# Designing a minibinder for a loop-rich site on dUTP diphosphatase

How does a small protein grip a surface made mostly of loops? This site on dUTP diphosphatase mixes backbone groups that need hydrogen-bond partners with greasy side chains and positive charges. A binder has to accommodate them all in a compact space.

Target sequence: MTNTLQVKLLSENARMPERNHKTDAGYDIFSAETVVLEPQEKAVIKTDVAVSIPEGYVGLLTSRSGVSSKTHLVIETGKIDAGYHGNLGINIKNDNETLESEYISNFGRSPSGIDGQYALLPVTDKILCMNGSYVINKGDKLAQLVIVPIWTPELKQVEEFESVSERGAKGFGSSGV

Starting binder sequence: MEFEKNGVKYRADVEKIADYPEGAIYDIIASRADEPDLALIFADEISEDQVEDRAEEAVDLVAR

Backbone model:
């Protein structure tokens, strides 16, 4: 195995995944499109990036703290199988509820960016949305790809385990809850 | 309208876009005075006497 990952950029809107620091676990993944998500809306955001994950590994396309800590945008982690060469899509939801404030009308307003701040947009675009909407712009650093070795042994059905564990058949936690 | 917050000048351009017997809908376009092309926009259904207060609220959001 080489110490490289093959990456295809599938359009001019794609941006090459990158890491800012050598100790970072993941590669930054960018949106290839501009999408507005109103409260409770879901989307699969195009990246226009494809990767060739080698056998023995999985790609985890997941959230980054820079977005998840500042917004109500929720990314469901995608598992990218070895040999999948398709366009990577970011599965995302605006988990916000419609918020009402005695100081802010529900009629329409500028959306927030992925940094959680109201987006200052060109006046000519005049994007007005429901309160609690987000705009994801083309080129936004929306997600990350983490590549992890995996263990995929054969499964052996048994009636009894060969050793006894301290945890036993207890569910979640030692209290059984 | 013009506002100053912490030594920085802001503007809010207000336009009535619809009129009703009981109020109106206003576009409130708030920006830094030196960057008027980048703005925060609200379309609010309010009375005329609420316009200045709502415009200042929009400027406060730009100033954050």
């Amino acid at each position: 195995m080489t110490n490289t990952l093959q990456v295809k950029l599938l359009s001019e809107n794609a941006r090459m995944p990158e890491r800012n620091h050598k100790t970072d676990a993941g590669y930054d993944i960018f949106s290839a499109e501009t999408v507005v998500l109103e409260p409770q809306e879901k989307a699969v955001i195009k990246t226009d990036v494809a990767v060739s994950i080698p056998e023995g590994y999985v790609g985890l396309l997941t959230s980054r703290s820079g977005v998840s800590s500042k917004t109500h945008l929720v990314i469901e982690t995608g598992k990218i199988d070895a040999g999948y060469h398709g366009n990577l899509g970011i599965n995302i939801k605006n988990d916000n509820e419609t918020l009402e404030s005695e100081y802010i009308s529900n009629f329409g307003r500028s959306p927030s960016g992925i940094d959680g701040q109201y987006a200052l947009l060109p006046v000519t675009d005049k994007i007005l949305c429901m309160n609690g909407s987000y705009v994801i712009n083309k080129g936004d650093k929306l997600a990350q790809l983490v590549i992890v070795p995996i263990w995929t042994p054969e499964l052996k059905q048994v009636e009894e385990f060969e050793s006894v564990s301290e945890r036993g058949a207890k569910g979640f936690g030692s209290s059984g809850v | 309208m013009e506002f100053e917050k912490n030594g920085v000048k802001y503007r809010a351009d207000v336009e009535k876009i619809a009129d009703y017997p009981e109020g109106a809908i206003y576009d409130i376009i708030a920006s830094r005075a030196d960057e008027p092309d980048l703005a925060l926009i609200f379309a609010d259904e309010i009375s005329e006497d609420q316009v200045e207060d709502r415009a200042e609220e929009a400027v406060d959001l730009v100033a954050r």

All structures and binding outcomes here are predictions from modelled target–binder complexes, not measurements.

The binder has 64 residues, so every higher residue number below belongs to the target. At the start, binder A39, I41 and A43 in strand 4 pair with the backbone of target L121, S110 and G108, while binder D27 forms a salt bridge with target K126. Each variant is made from, and compared with, the best design so far, called the working design.

## A39P + L40I

What happens with proline and isoleucine side by side in strand 4?

Prediction: The variant ranks far lower and is dropped. It cannot be placed reliably on the target. A39 pairs with the backbone of target L121, and L40 rests against Y118 and L120. Proline lacks an amide hydrogen and may disrupt that pairing, though L40I could also contribute.

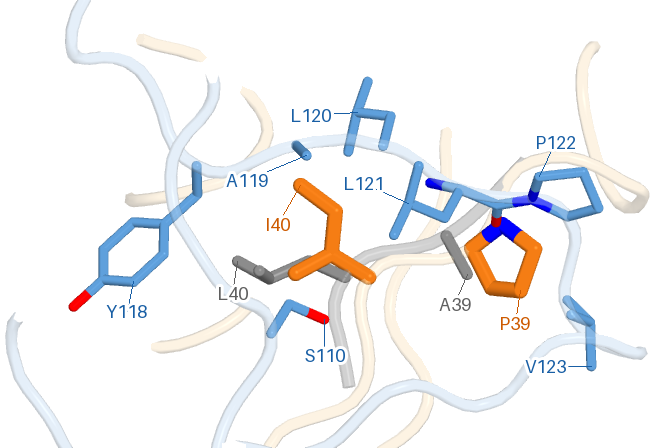
A39P + L40I laid onto the earlier pose near target Y118, L120 and L121, with old side chains gray, new ones orange and target residues blue. Here and below, any dashes link polar atoms that lie close in one sampled model; the discussion ignores those that don't recur across predictions.

## I29V + L38F + I41M

How do three hydrophobic exchanges fare?

Prediction: They are tolerated, with essentially no change in rank, and are not adopted. V29, like I29, only grazes target V123. F38 keeps P122 but loses L121. M41 preserves the hydrogen bonds to S110 and the contact with K126, trading L128 for L121. These shifts may roughly cancel.

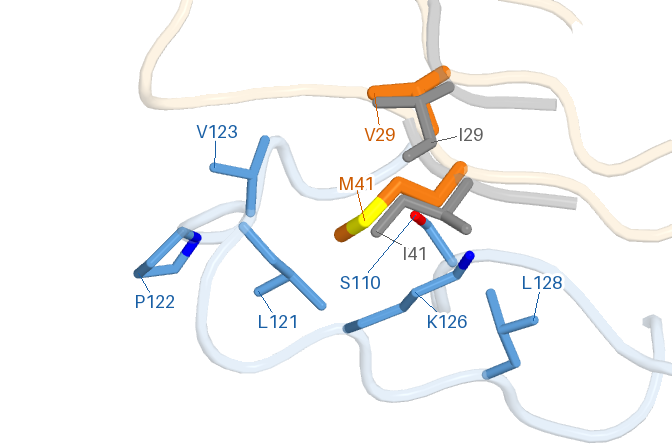
I29V and I41M with target S110, L121, V123, K126 and L128.

## D37F + D44S + V62W

What follows from replacing two aspartates and enlarging a helix residue?

Prediction: This is a poorer predicted binder, so the working design stays. Originally, D37 pairs with the backbone of target V123, D44 skims S105 and R109, and V62 meets L120. The new aromatics may fit badly, but the variant's placement is too uncertain to tell.

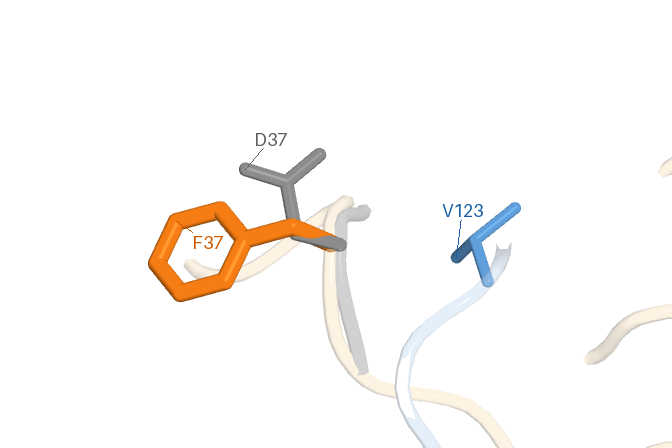
D37F beside target V123.

## I25M + I41Q + F42Y

How does methionine in strand 3 combine with added polarity in strand 4?

Prediction: The modelled interface deteriorates, and the edits are discarded. No dependable arrangement emerges. In the working design, I25 lies against target F107, I41 against K126 and L128, and F42 against R109. Glutamine may be too polar for the spot at 41, although no edit is isolated.

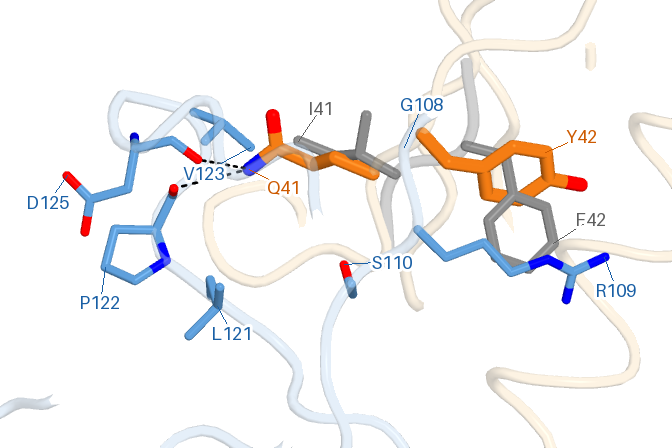
I41Q + F42Y near target R109, S110, L121 and V123.

## I41E + F42E + D44L

What do two glutamates and a leucine do to strand 4?

Prediction: The combination is severely damaging and is rejected. The model finds no convincing complex. Acids might seem natural partners for target K126 and R109, but I41 and F42 meet them through nonpolar packing, which glutamate probably replaces poorly. The effect of changing the peripheral D44 is unclear.

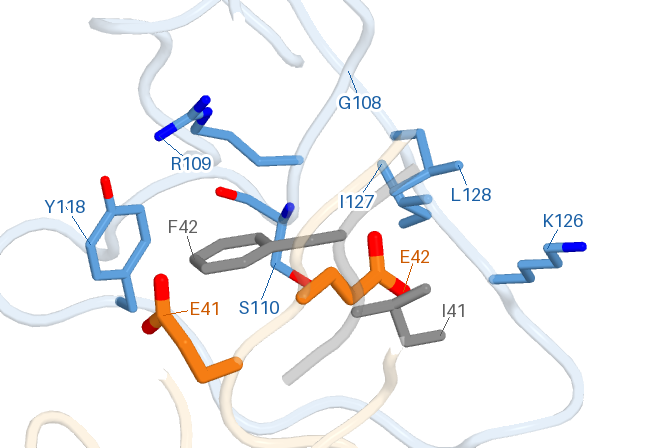
I41E + F42E laid onto the earlier pose near target R109, K126 and L128.

## F42N + L61K

What if a strand residue and a helix residue both become polar?

Prediction: The pair ranks lower and is set aside. The binding arrangement becomes uncertain. F42 had covered target R109 and L61 had covered Y118, so lost nonpolar surface at either position is a plausible cause.

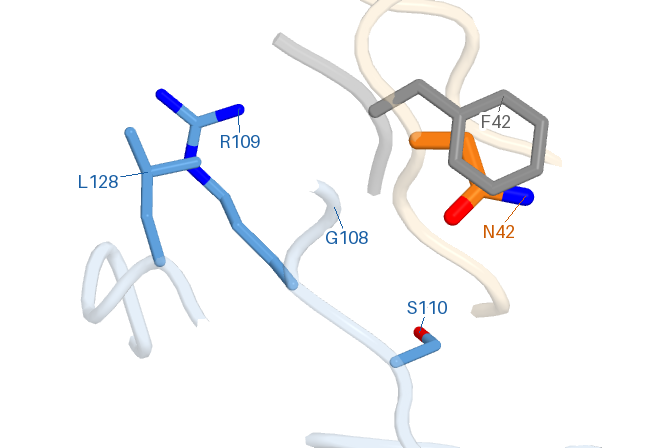
F42N near target G108, R109 and S110.

## L40F + A43L + E45I

How does a more hydrophobic strand 4 perform?

Prediction: The modelled interface deteriorates, leaving the working design in place. New contacts cannot be trusted. L40 already meets target Y118 and L120, A43 sits against F107 while pairing with G108, and E45 only brushes S105. Extra bulk at 40 or 43 may crowd the strand.

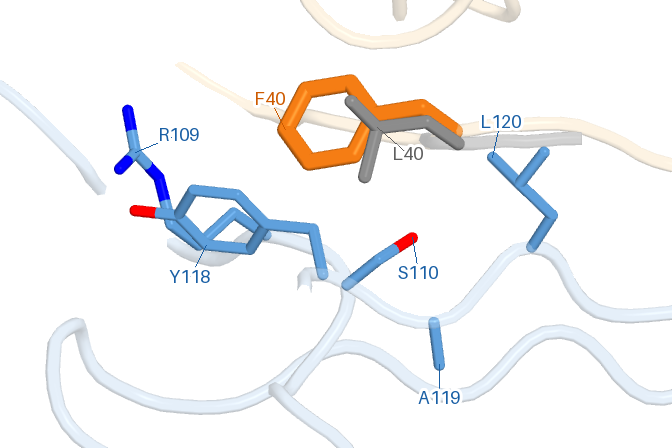
L40F beside target Y118, A119 and L120.

## I41V + F42Y

What comes of removing one carbon at 41 and adding a hydroxyl at 42?

Prediction: The result is a poorer predicted binder and is not kept. It has no well-defined placement. Valine may reach target K126 and L128 less well than isoleucine, or tyrosine may suit the position beside R109 less well than phenylalanine.

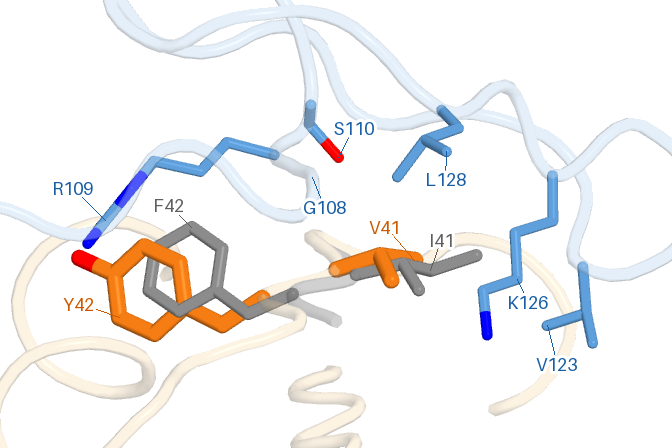
I41V + F42Y near target R109, K126 and L128.

## I17L + I41W + E45H

How do leucine in strand 2 and two ring-bearing side chains in strand 4 fare?

Prediction: The modelled interface improves, and all three edits enter the working design. W41 retains isoleucine's hydrogen bonds to target S110 and its contacts with K126 and L128, while adding L121 and V123. The broad indole seems to fill this partly greasy space more completely.

H45 meets target F107, whereas E45 only brushed S105, and binder Y20 also gains contact with F107. Position 17 makes no persistent target contact before or after. The gain belongs to the set as a whole.

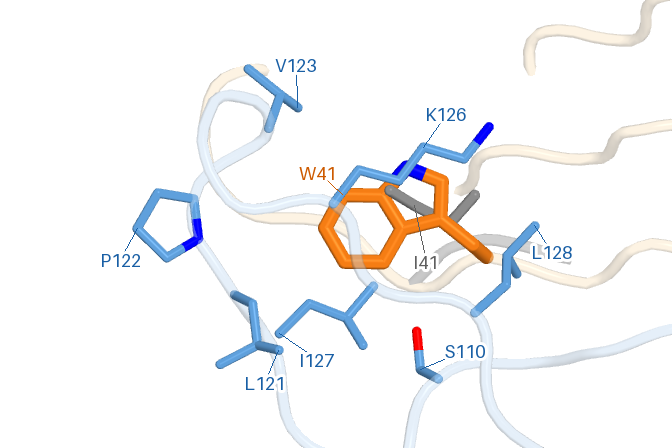
I41W among target S110, L121, V123, K126 and L128.

## F42Y + A43M

What happens when both residues following W41 grow?

Prediction: The variant ranks much lower and is dropped. No reliable complex is obtained. In the working design, F42 contacts target R109 and Y118, while A43 pairs with the backbone of F107 and G108 and nestles against F107 and L128. Methionine may overfill that space, but F42Y has also appeared only in lower-ranking variants.

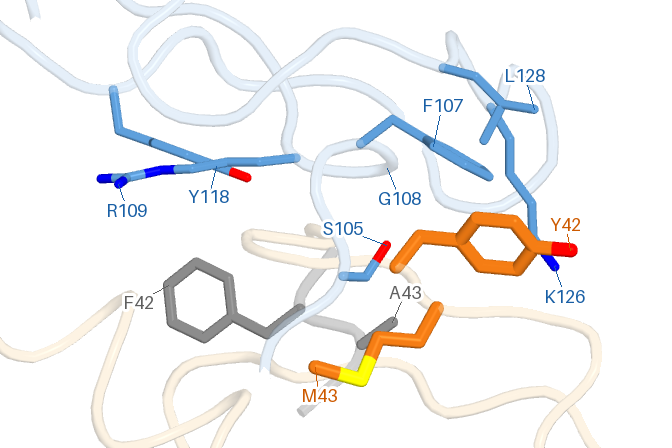
F42Y + A43M near target F107, R109, Y118 and L128.

## I25W + L61W

What does tryptophan do in strand 3 and the helix?

Prediction: These edits are damaging and are not retained. W61 still meets target Y118, but W25 gives up F107 and merely skims S105. Binder Y20 and A43 also lose their packing with F107, and A43 its hydrogen bond to it. This suggests that the added bulk unsettles the cluster around that ring.

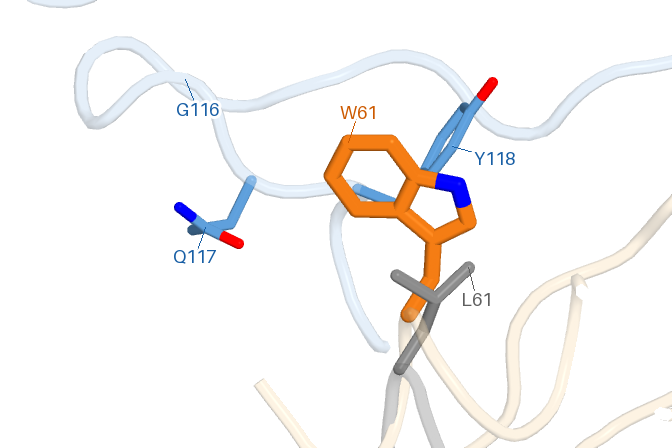
L61W beside target Q117 and Y118.

## L40R + D44E

How does strand 4 respond to an arginine and a longer acid?

Prediction: The modelled interface deteriorates sharply, so the working design stands. The variant's position is unresolved. Arginine puts a charge where L40 met target Y118 and L120, a likely mismatch. D44E could also disturb the salt bridge that D44 makes with R109 in the working design.

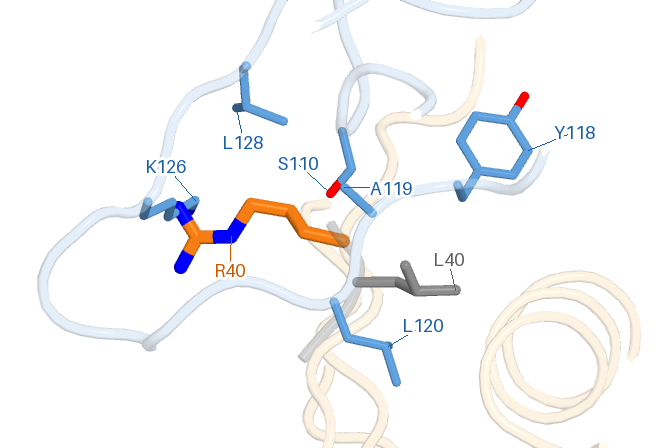
L40R laid onto the earlier pose near target Y118, A119 and L120.

## I25K + W41G

What is the effect of lysine in strand 3 and glycine in strand 4?

Prediction: This is a far poorer predicted binder and is discarded. It settles into no trustworthy arrangement. Glycine removes the ring that spanned target L121, V123, K126 and L128, and may loosen the strand. Lysine brings charge to the spot where I25 met F107.

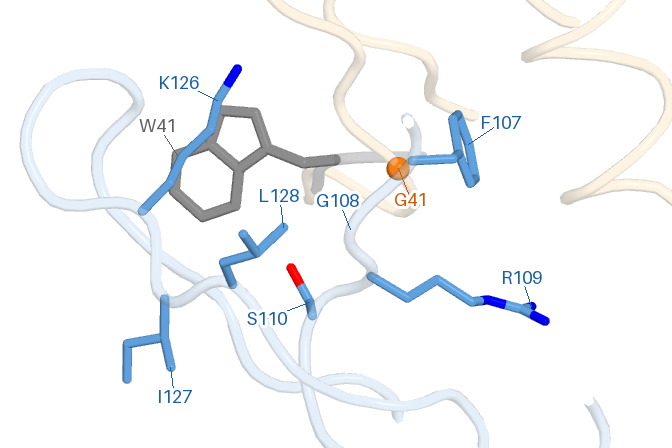
W41G near target S110, K126 and L128.

## D44P + R64E

What do proline in strand 4 and glutamate at the C-terminus bring?

Prediction: The pair is advantageous and joins the working design. P44 gives up the salt bridge to target R109 and lightly touches S105 and N106. E64, like R64, only grazes Q117.

Elsewhere, binder I29 gains contact with K126 and W41 with R109, while L40 loses Y118 and H45 loses F107. Binder R54 no longer lies close to the like-charged R109. Relieved repulsion or a stiffer strand might outweigh the losses, but the contacts do not settle this.

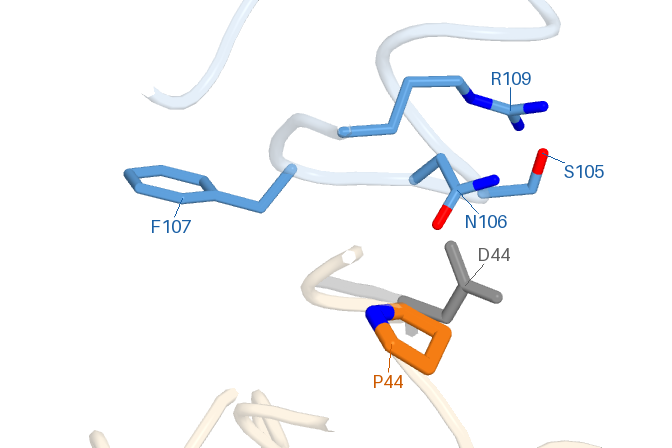
D44P near target S105, N106, F107 and R109.

## I29T + A58L

How does a hydroxyl in strand 3 combine with a larger helix side chain?

Prediction: The variant ranks far higher and becomes the working design. T29 replaces isoleucine's packing against target K126 with a hydrogen bond, a good match for lysine's polar tip. L58 just reaches R109, where alanine had no lasting target contact.

Binder L40 regains Y118, while W41 loses a hydrogen bond to S110 but keeps its backbone pairing. The new bond and firmer packing may both help, and neither edit is tested alone.

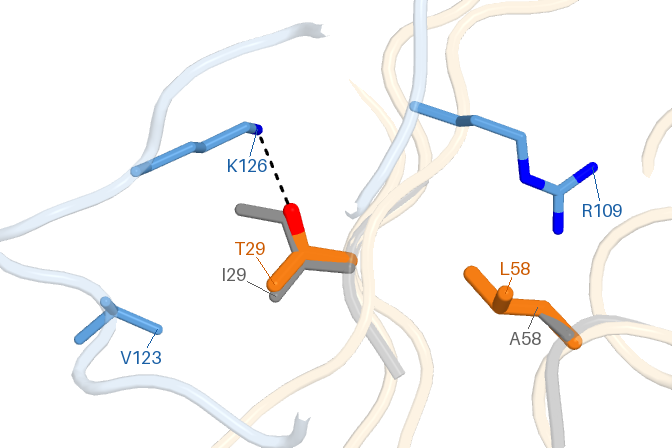
I29T + A58L with target R109, V123 and K126.

## A39S + A43Q

What happens when two strand 4 alanines become polar?

Prediction: The edits are strongly damaging and are left out. S39 still pairs with target L121, and Q43 keeps alanine's contacts with F107, G108 and L128. However, binder D37 loses its hydrogen bond to V123, and L38 moves from L121 and P122 to L120. Larger side chains may displace the adjoining loop even while their own contacts survive.

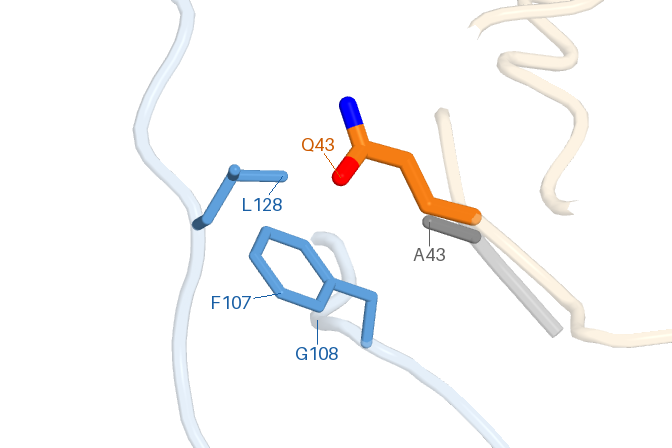
A43Q beside target F107, G108 and L128.

## D37S + A39V

How do serine in the loop and valine in strand 4 fare?

Prediction: The modelled interface deteriorates greatly, and the working design is retained. The binder shifts, and positions 37 and 39 lose their backbone bonds to target V123 and L121. W41 loses L121 and its hydrogen bond to the I127 backbone, and A43 loses L128. Valine's branching may obstruct close pairing, though D37S could share responsibility.

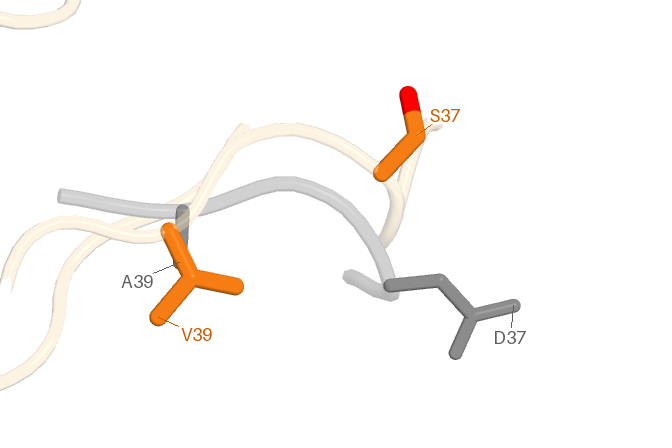
D37S + A39V, with the old binder laid onto the new pose and no target residue near enough to draw.

## What this target wants from a binder

The best design carries I17L + I29T + I41W + D44P + E45H + A58L + R64E. It is a far better predicted binder than the start, and its interface is modelled with confidence.

Final binder sequence: MEFEKNGVKYRADVEKLADYPEGAIYDITASRADEPDLALWFAPHISEDQVEDRAEELVDLVAE

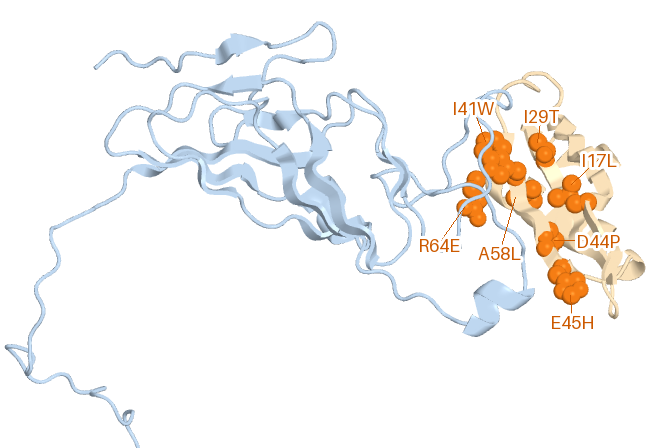
The whole final complex, with the target pale blue, the binder pale orange and side chains that differ from the start as orange spheres.

Because edits always come in groups, preferences at single positions are inferences. The predictions favor a backbone-paired core, with binder 37, 39, 41 and 43 bonded to target V123, L121, S110 and F107/G108, respectively. Alanine suits 39 and 43, where every larger replacement comes in a lower-ranking variant. Position 41 favors a large hydrophobic side chain: tryptophan reaches R109, L121, K126 and L128 and hydrogen-bonds to the I127 backbone.

Around this core, the predictions favor medium-sized aliphatic residues: binder L17 and I25 at target F107, L38 at L121 and P122, L40 and L61 at Y118, and V62 at L120. Phenylalanine at 42 covers R109, while D27 and T29 give K126 polar partners. Proline is accommodated at the peripheral position 44.

The modelled outcomes argue against added bulk at 25, 39 and 43, small or polar side chains at 41, polar replacements at 42, and charge at the hydrophobic positions 25, 40 and 61.